Side-chain edits in a nanobody designed against a bacterial protein-glutamate methylesterase

The starting design is a 126-residue nanobody that sits on the methylesterase mainly through a long, hydrophobic CDR3, which pairs backbone to backbone with target strands. CDR1, CDR2 and several framework residues touch the surrounding helices and loops. All structures and binding outcomes here are computed, not measured.

Target sequence: MPEGFTSSFAANLDTFCRLKVTEGTDGAPVLPGHALIAPGGKHTLIKRTNDHYFIEVRDGPLVSRHRPSVDVLFRSGARYAGPNAIGVILTGMGDDGAQGMKEMHDAGAYTFAQDEHTCVVFGMPGEAIKLGGVKQVLPLEQIGPALLQQCRMPVAASSRP

Starting binder sequence: EVQLVESGGGLVQPGGSLRLSCAASGRASLLYYAAWYRQAPGKGRELVAGIDGLGSTEYADSVKGRFTISRDNAKNTLYLQMNSLRPEDTAVYYCVAVAIVLGIIGGSGIILIRYWGQGTLVTVSS

Folding the sequences together gives this model.
Amino acid sequence: MPEGFTSSFAANLDTFCRLKVTEGTDGAPVLPGHALIAPGGKHTLIKRTNDHYFIEVRDGPLVSRHRPSVDVLFRSGARYAGPNAIGVILTGMGDDGAQGMKEMHDAGAYTFAQDEHTCVVFGMPGEAIKLGGVKQVLPLEQIGPALLQQCRMPVAASSRP
Amino acid sequence: EVQLVESGGGLVQPGGSLRLSCAASGRASLLYYAAWYRQAPGKGRELVAGIDGLGSTEYADSVKGRFTISRDNAKNTLYLQMNSLRPEDTAVYYCVAVAIVLGIIGGSGIILIRYWGQGTLVTVSS
Repeated sequence: MPEGFTSSFAANLDTFCRLKVTEGTDGAPVLPGHALIAPGGKHTLIKRTNDHYFIEVRDGPLVSRHRPSVDVLFRSGARYAGPNAIGVILTGMGDDGAQGMKEMHDAGAYTFAQDEHTCVVFGMPGEAIKLGGVKQVLPLEQIGPALLQQCRMPVAASSRP
Repeated sequence: EVQLVESGGGLVQPGGSLRLSCAASGRASLLYYAAWYRQAPGKGRELVAGIDGLGSTEYADSVKGRFTISRDNAKNTLYLQMNSLRPEDTAVYYCVAVAIVLGIIGGSGIILIRYWGQGTLVTVSS
């Protein structure tokens, strides 16, 4: 993925969200107001113990031809966050993330995919849409605002203690 | 450890006022999207008020003109000023904030997680 795409989208989120962005390490807490970036070369999973989310960074085989794989991340989100999660899949080659996003959708998470005309490569979002795992399809520039609006929607009672 | 801690709930007469506070512990931040939800007995959770990272606010129709959400960035604290309280405002009020995990290099996969406080009870009764 070209660095320009990542920086531009992250900058848009930072404008709306004022996030502290850091690279994730094994065991790092997932904190309100922070964004963790999955490190290269290993898989990143979201985990939960009681009311604490953290990440696990671990080695393993390629998944969907990637390491880190978006499928691995999304599957963990489905398992550990369910309806508390919102998932987003953006431009990329191949089908990584498509199955994981379906799992998130089926677990009650709201899901977005980037639309075809704003994608550099309509691979990963297109495959996610085809599998039926995407709740809403939007141009890239609309996804940040829509994430914030989706945070306003009611959710089932939390399992928080 | 992440905690969102609500305070300021209590018993108040109809027409009275309360101010709820939500403090984030540790390295957590309330500087981006944060909101107040409430849950009345026997009902689901509903949005009361939200504020985004740019300071734009929104309110449930039932509280417009009576409630004001605000945020003190220096204190990392979210507030809900509740005026002209009614018995139907009786509920447990929850603070909500969000965290993000970005997927692979290039950011093609993103998960946003909503965090909930433990709640503070507001009872409006004569």

Numbering runs sequentially along each chain, with no antibody scheme. Every edit is to the binder, and each step is made on the running best and compared with it.

Step 1 is p.Gly106Met, at a CDR3 glycine whose backbone hydrogen bonds to target Thr6. If it is introduced, the predicted verdict for binding is no change. The methionine finds no lasting partner, which suggests that the lost bond matters little. The starting design remains the running best.

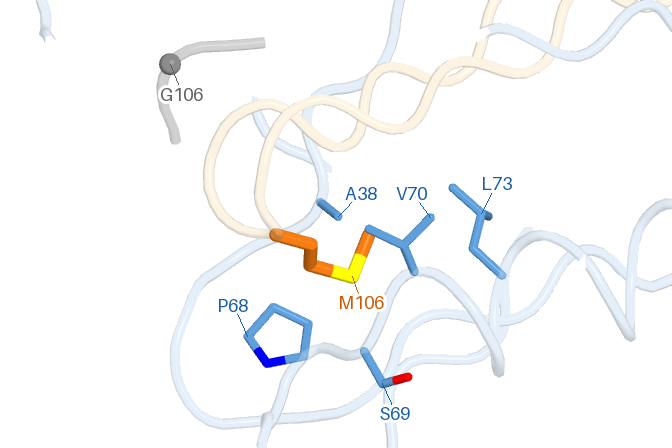
The p.Gly106Met site, with the old residue gray, the new one orange, and target Ala38, Pro68, Ser69, Val70 and Leu73 blue. Dashes in these pictures mark polar contacts in a single prediction; the text counts only contacts that most of the models share.

Step 2 is p.Ser108Ile + p.Ile110Val in CDR3. The serine hydrogen bonds to target Leu90 and Thr91 and touches Met124, while the isoleucine lies against target Phe9 and Val88. Predicted binding is on par with the running best, so neither edit is kept. Binder Ile108 now touches target Met1 and Leu90, and the valine retains the old partners. Both backbone pairings survive, perhaps explaining the tolerance.

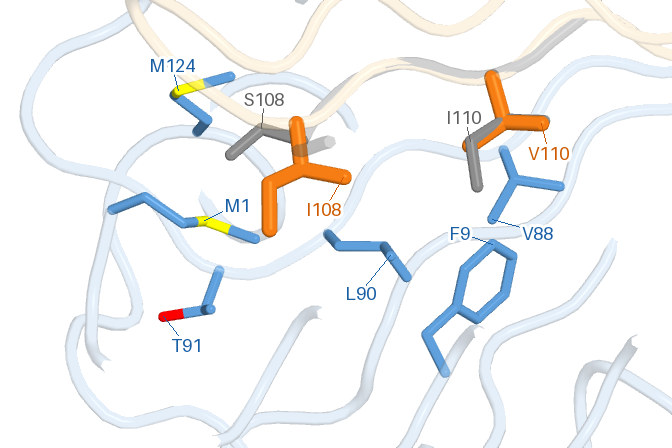
The p.Ser108Ile + p.Ile110Val sites with target Phe9, Val88, Leu90 and Met124.

Step 3 is p.Tyr32Phe + p.Leu102Val. The CDR1 tyrosine touches target Cys17, Leu19 and Gly33; the CDR3 leucine rests on target Ile37, between backbone bonds to Leu36 and Ala38. The pair is predicted to be favorable for binding and becomes the running best. Binder Phe32 meets target Phe16 and Leu19, and the valine adds target Phe5. A beta-branched residue may suit this strand-like stretch, though this step cannot separate the edits.

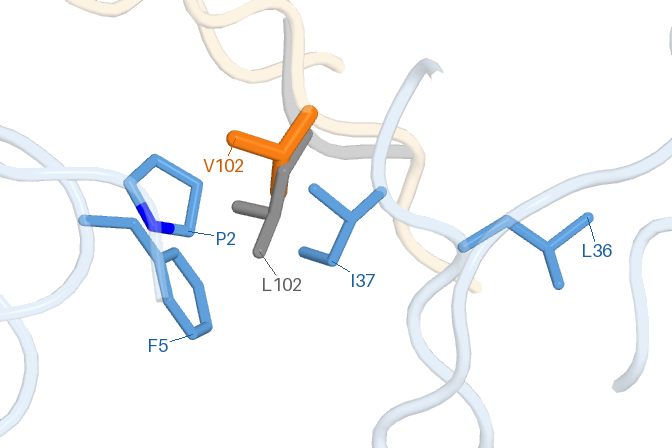
The p.Leu102Val site with target Pro2, Phe5, Leu36 and Ile37.

Step 4 is p.Ala28Thr + p.Leu54Tyr. The CDR1 alanine touches target Pro32, and the CDR2 leucine touches target Asp14 and Cys17. The modelled interface is likely worse than that of the running best, and the pair is dropped. The threonine keeps its partner, and the tyrosine hydrogen bonds to the target Asp14 backbone, but binder Phe32 loses target Phe16. The larger ring may disturb nearby packing.

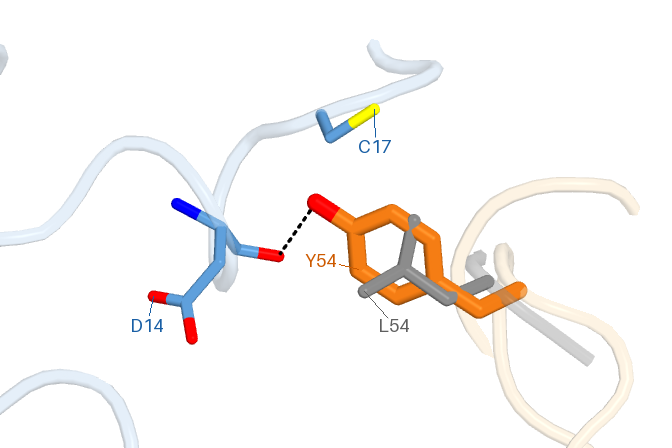
The p.Leu54Tyr site with target Asp14 and Cys17.

Step 5 is p.Ser108Trp + p.Leu112Val in CDR3. The serine pairs with the backbone of target Leu90, and the leucine side chain meets target Ile86 and Cys151. The model suggests that these edits hinder recognition of the target, so they are discarded. The tryptophan reaches target Phe5 and Leu90, while the valine trades both packing partners for target Leu147. Both keep their backbone bonds, so excess bulk at 108 or shorter reach at 112 could be responsible.

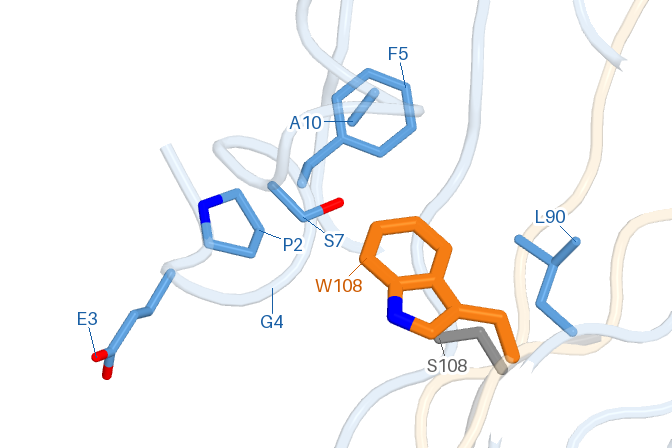
The p.Ser108Trp site with nearby target residues, including Phe5 and Leu90.

Step 6 is p.Tyr33Trp + p.Ile100Arg + p.Tyr115Gln. In CDR1, Tyr33 touches target Leu148 and Cys151. In CDR3, Ile100 sits among target Phe16, Leu19 and Ala35, and Tyr115 contacts target Pro32, His52 and Tyr53. With these introduced, the predicted verdict is a large impairment, and none is kept. The arginine loses the backbone bonds to target His34 and Leu36 and moves toward Val30 and Tyr53. The tryptophan shifts to target Arg152, and the glutamine retains only target Pro32. A charge in a hydrophobic site plausibly upsets the strand pairing, but all three edits may contribute.

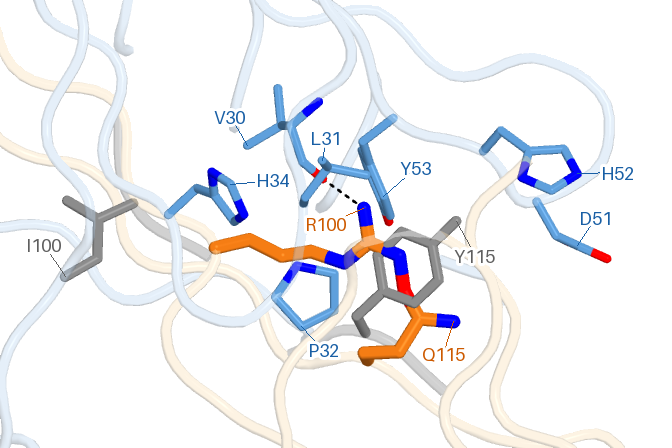
The p.Ile100Arg + p.Tyr115Gln sites with target Val30, Leu31, Pro32, His52 and Tyr53.

Step 7 is p.Ile105Pro, where CDR3 touches target His66 and Pro68. Predicted binding is better than that of the running best, and the edit is carried forward. The proline stays against target Pro68 and adds no partner, so contacts do not explain the gain. Its ring may help set the bend between the paired stretches of CDR3.

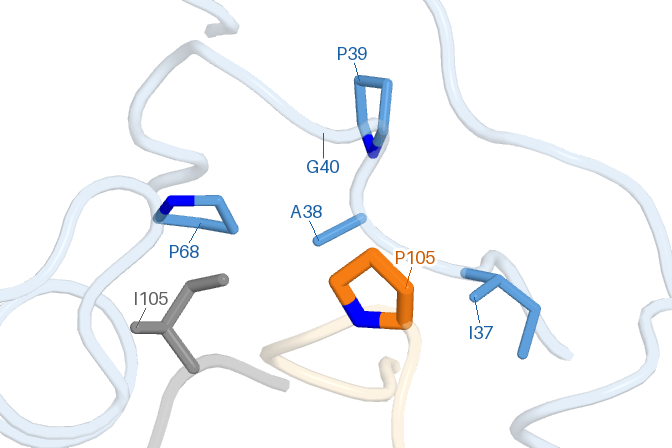
The p.Ile105Pro site with target Ile37, Ala38, Pro39, Gly40 and Pro68.

Step 8 is p.Ser29Met + p.Phe32Ile in CDR1. The serine backbone bonds to target Pro32, and the phenylalanine lies on target Phe16 and Leu19. The pair is predicted to be strongly unfavorable for binding and is dropped. The methionine adds target Gly33 and His34, and the isoleucine touches target Cys17, Leu19 and Gly33. Elsewhere, binder Tyr33 loses target Leu148 and binder Arg45 loses its bond to target Val155. Removing the ring or enlarging position 29 may shift how the nanobody sits.

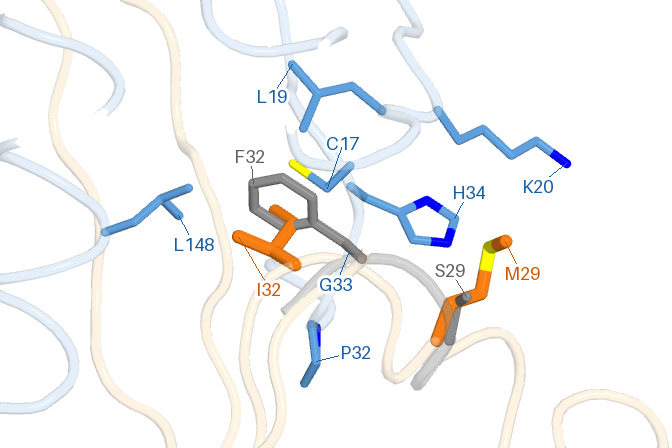
The p.Ser29Met + p.Phe32Ile sites with target Cys17, Leu19, Pro32, Gly33 and His34.

Step 9 is p.Glu58Asp + p.Val98His + p.Ile104Gly. The CDR2 glutamate forms a salt bridge with target Arg152. In CDR3, the valine backbone bonds to target Gly33, and the isoleucine touches target Pro68 and Val70. The computed interface is likely better, making this the running best. The aspartate keeps the salt bridge, the histidine adds target Cys151, and the glycine largely lets go of its partners. Binder Leu31 also gains a backbone bond to target Arg18. Added packing at 98 or an easier turn before the proline could help, but no edit is isolated.

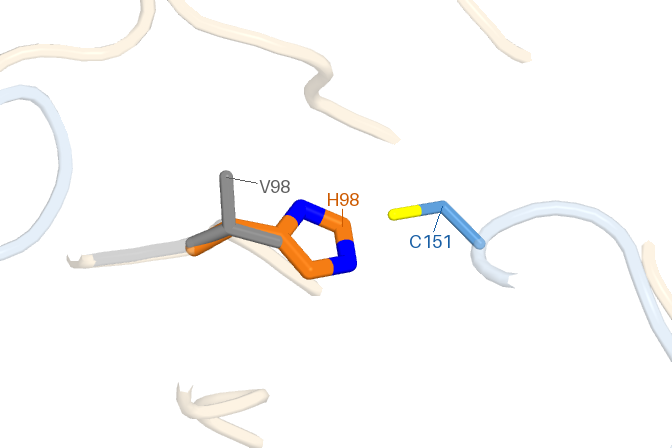
The p.Val98His site with target Cys151.

Step 10 is p.Gly106Tyr, at a glycine that now only grazes target Glu3 and Thr6. The model suggests no effect on recognition, so glycine stays. The ring lies against target Gly92 and Met124. Taken with the methionine result, this suggests a position with room for a large side chain but little need for one.

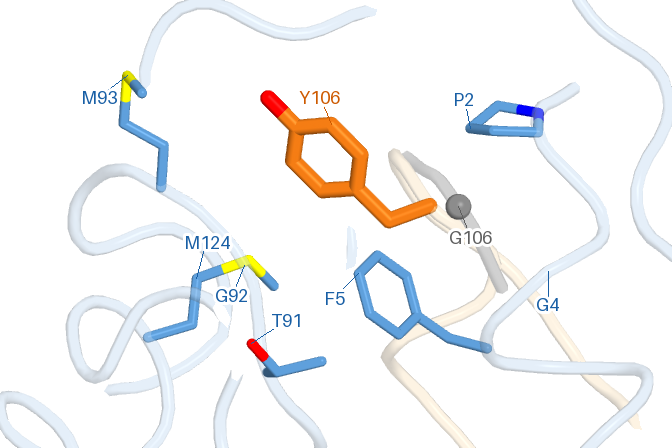
The p.Gly106Tyr site with target Phe5, Thr91, Gly92 and Met124.

Step 11 is p.Ile100Leu + p.Val102Ile + p.Ser108Thr. The isoleucine touches target Ala35, the valine target Phe5 and Ile37, and the serine target Leu90 and Met124. If these go in, the expected verdict for binding is no change, and the running best stands. The leucine adds target Leu19 and all three keep their backbone bonds, although CDR1 and CDR2 lose bonds to target Arg18 and Phe16. These conservative swaps probably leave the CDR3 fit intact.

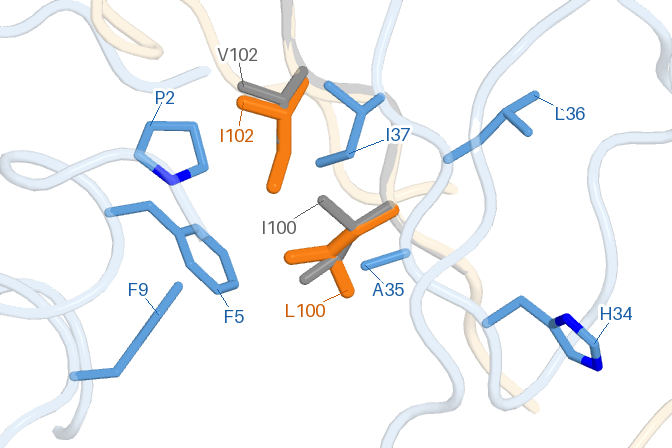
The p.Ile100Leu + p.Val102Ile sites with target Phe5, His34, Ala35, Leu36 and Ile37.

Step 12 is p.Arg114Lys, at a CDR3 residue paired with the backbone of target Asn84. Predicted binding matches the running best, so arginine stays. The lysine preserves that pairing and adds a hydrogen bond to the target Cys151 backbone. Either long, positive side chain seems adequate, perhaps because the main chain does most of the work.

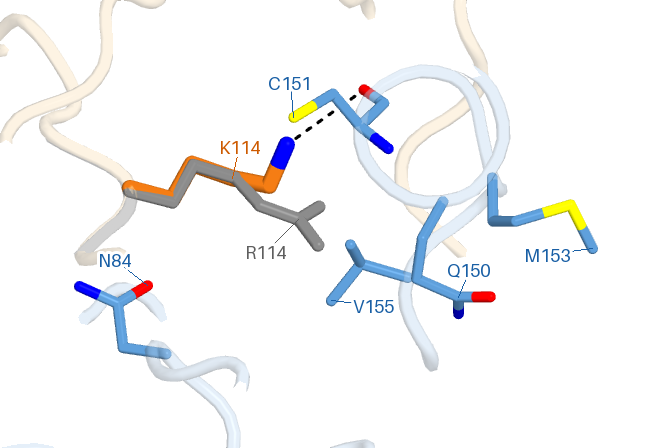
The p.Arg114Lys site with target Asn84, Gln150, Cys151, Met153 and Val155.

Step 13 is p.Ile110Asn, replacing a side chain nestled among target Phe9, Val88 and Leu90. The edit is predicted to be neutral for binding and is not kept. The asparagine still touches target Phe9 and pairs with the Val88 backbone. A polar group would usually be costly among such neighbors, so the backbone bond may matter more here than the packing.

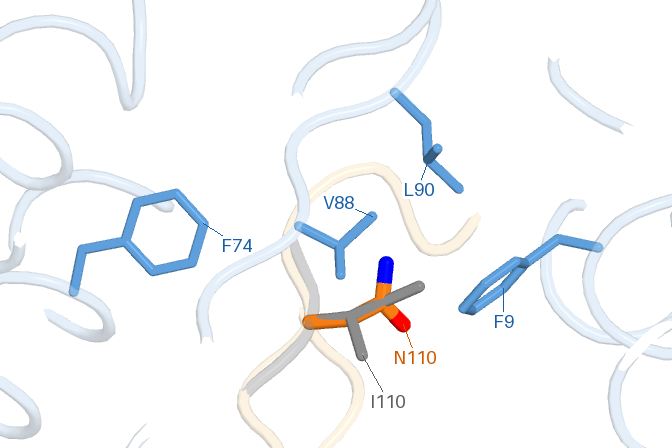
The p.Ile110Asn site with target Phe9, Phe74, Val88 and Leu90.

Step 14 is p.Phe32Tyr, restoring the hydroxyl to the CDR1 ring that touches target Cys17 and Leu19. The modelled interface is likely equal to that of the running best, and phenylalanine stays. The tyrosine keeps both partners and reaches target Leu148. Either ring appears to fit, which points to p.Leu102Val as the likelier source of the gain in step 3, although the background has since changed.

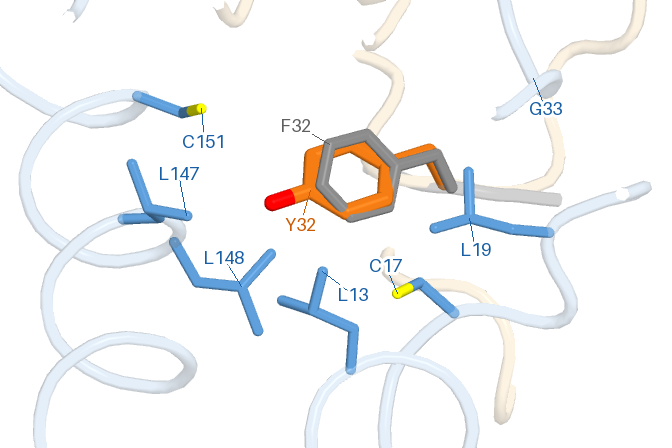
The p.Phe32Tyr site with target Cys17, Leu19, Gly33 and Leu148.

Step 15 is p.Ile110Leu, again at the residue beside target Phe9, Val88 and Leu90. The model suggests that recognition is unaffected, and isoleucine is retained. The leucine loses target Leu90 but keeps the other partners and the backbone bond. As with valine and asparagine, exact side-chain shape seems to count for little here.

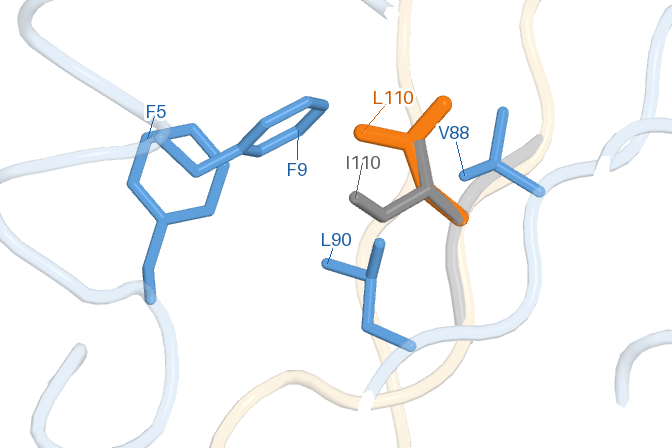
The p.Ile110Leu site with target Phe5, Phe9, Val88 and Leu90.

Step 16 is p.Ile111Leu, at a CDR3 residue surrounded by target Ile46, Leu73, Phe74 and Met104. With this edit, the predicted verdict for binding is no change, so it is set aside. The leucine touches target Ile46, Leu73 and Gly77, while binder Val101 moves from target Ile46 to Ile55 and Leu73. The hydrophobic cluster apparently repacks around either isomer.

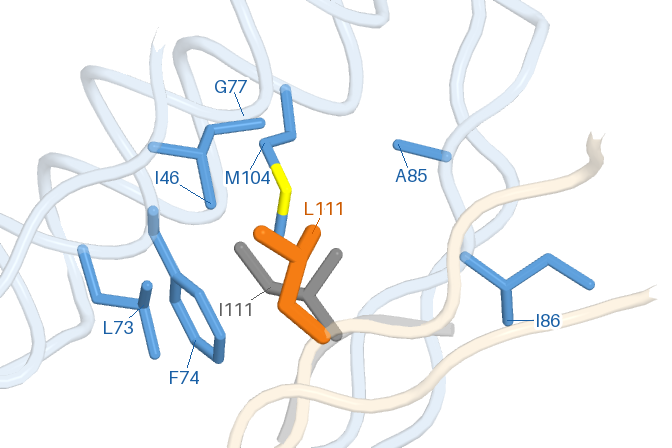
The p.Ile111Leu site with target Ile46, Leu73, Phe74, Gly77 and Met104.

Step 17 is p.Asp52Gln + p.Ser108Thr. The CDR2 aspartate hardly reaches target Phe16, and the serine contacts target Leu90 and Met124. Expected binding is level with the running best, which is unchanged. The glutamine settles against target Phe16, and the threonine keeps target Met124 and the backbone bond to Leu90. The added contact may be too modest to matter.

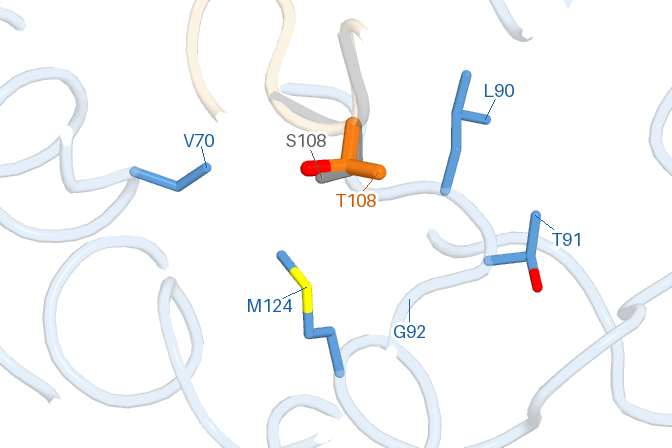
The p.Ser108Thr site with target Val70, Leu90, Thr91, Gly92 and Met124.

Step 18 is p.Ala28Thr + p.Ala34Thr + p.Arg114Lys. Binder Ala28 touches target Pro32, binder Ala34 has no consistent partner, and the arginine pairs with target Asn84. The combination is predicted to be neutral for binding and is not adopted. The threonines behave much like the alanines, and the lysine again bonds to target Cys151. Tolerance of threonine at 28 makes p.Leu54Tyr the likelier cause of the loss in step 4.

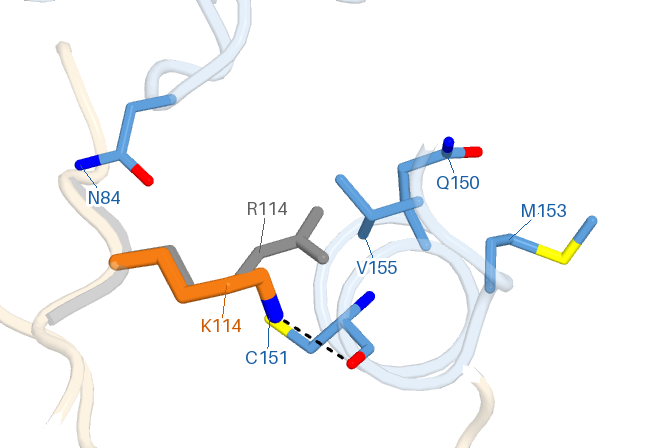
The p.Arg114Lys site in this combination, with target Asn84, Cys151 and Val155.

The overall best is the design from step 9, carrying p.Tyr32Phe + p.Glu58Asp + p.Val98His + p.Leu102Val + p.Ile104Gly + p.Ile105Pro. Its predicted binding is far better than that of the starting design, and its interface is modelled with confidence.

Final binder sequence: EVQLVESGGGLVQPGGSLRLSCAASGRASLLFYAAWYRQAPGKGRELVAGIDGLGSTDYADSVKGRFTISRDNAKNTLYLQMNSLRPEDTAVYYCVAHAIVVGGPGGSGIILIRYWGQGTLVTVSS

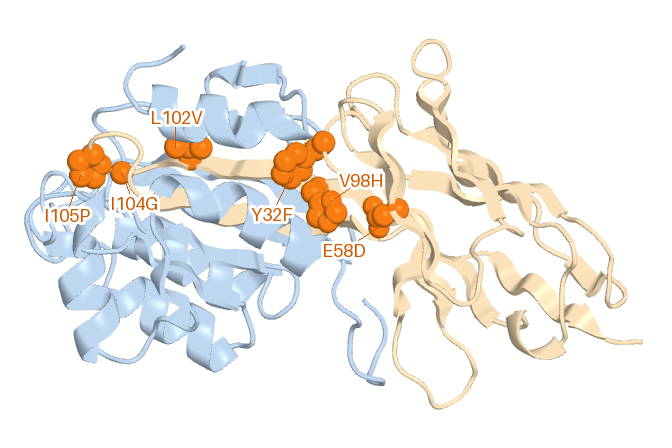
The whole final complex, with the target pale blue, the binder pale orange, and side chains that differ from the start as orange spheres.

Against this target, the predictions favor a CDR3 that pairs like a strand along two stretches: binder positions 98, 100 and 102 with target Gly33 to Ala38, and binder positions 108, 110, 112 and 114 with target Leu90 back to Asn84. On the binder, they favor aliphatic side chains at 100 and 111, a beta-branched one at 102, leucine at 112 and proline at 105. Histidine at 98, glycine at 104 and aspartate at 58, which faces target Arg152, are supported as a group. The best design also has aromatic rings at 32, beside target Leu19, and at 33 and 115.

Binder positions 106 and 110 accept varied side chains without predicted gain, and 114 takes arginine or lysine. The predictions argue against a charge at 100, loss of the ring at 32 or 115, a shorter residue at 112, and added bulk at 29, 33 or 54 or tryptophan at 108, though each of these warnings comes from combined edits. Overall, they favor preserving the backbone pairing and the hydrophobic fit around it over simply adding contacts.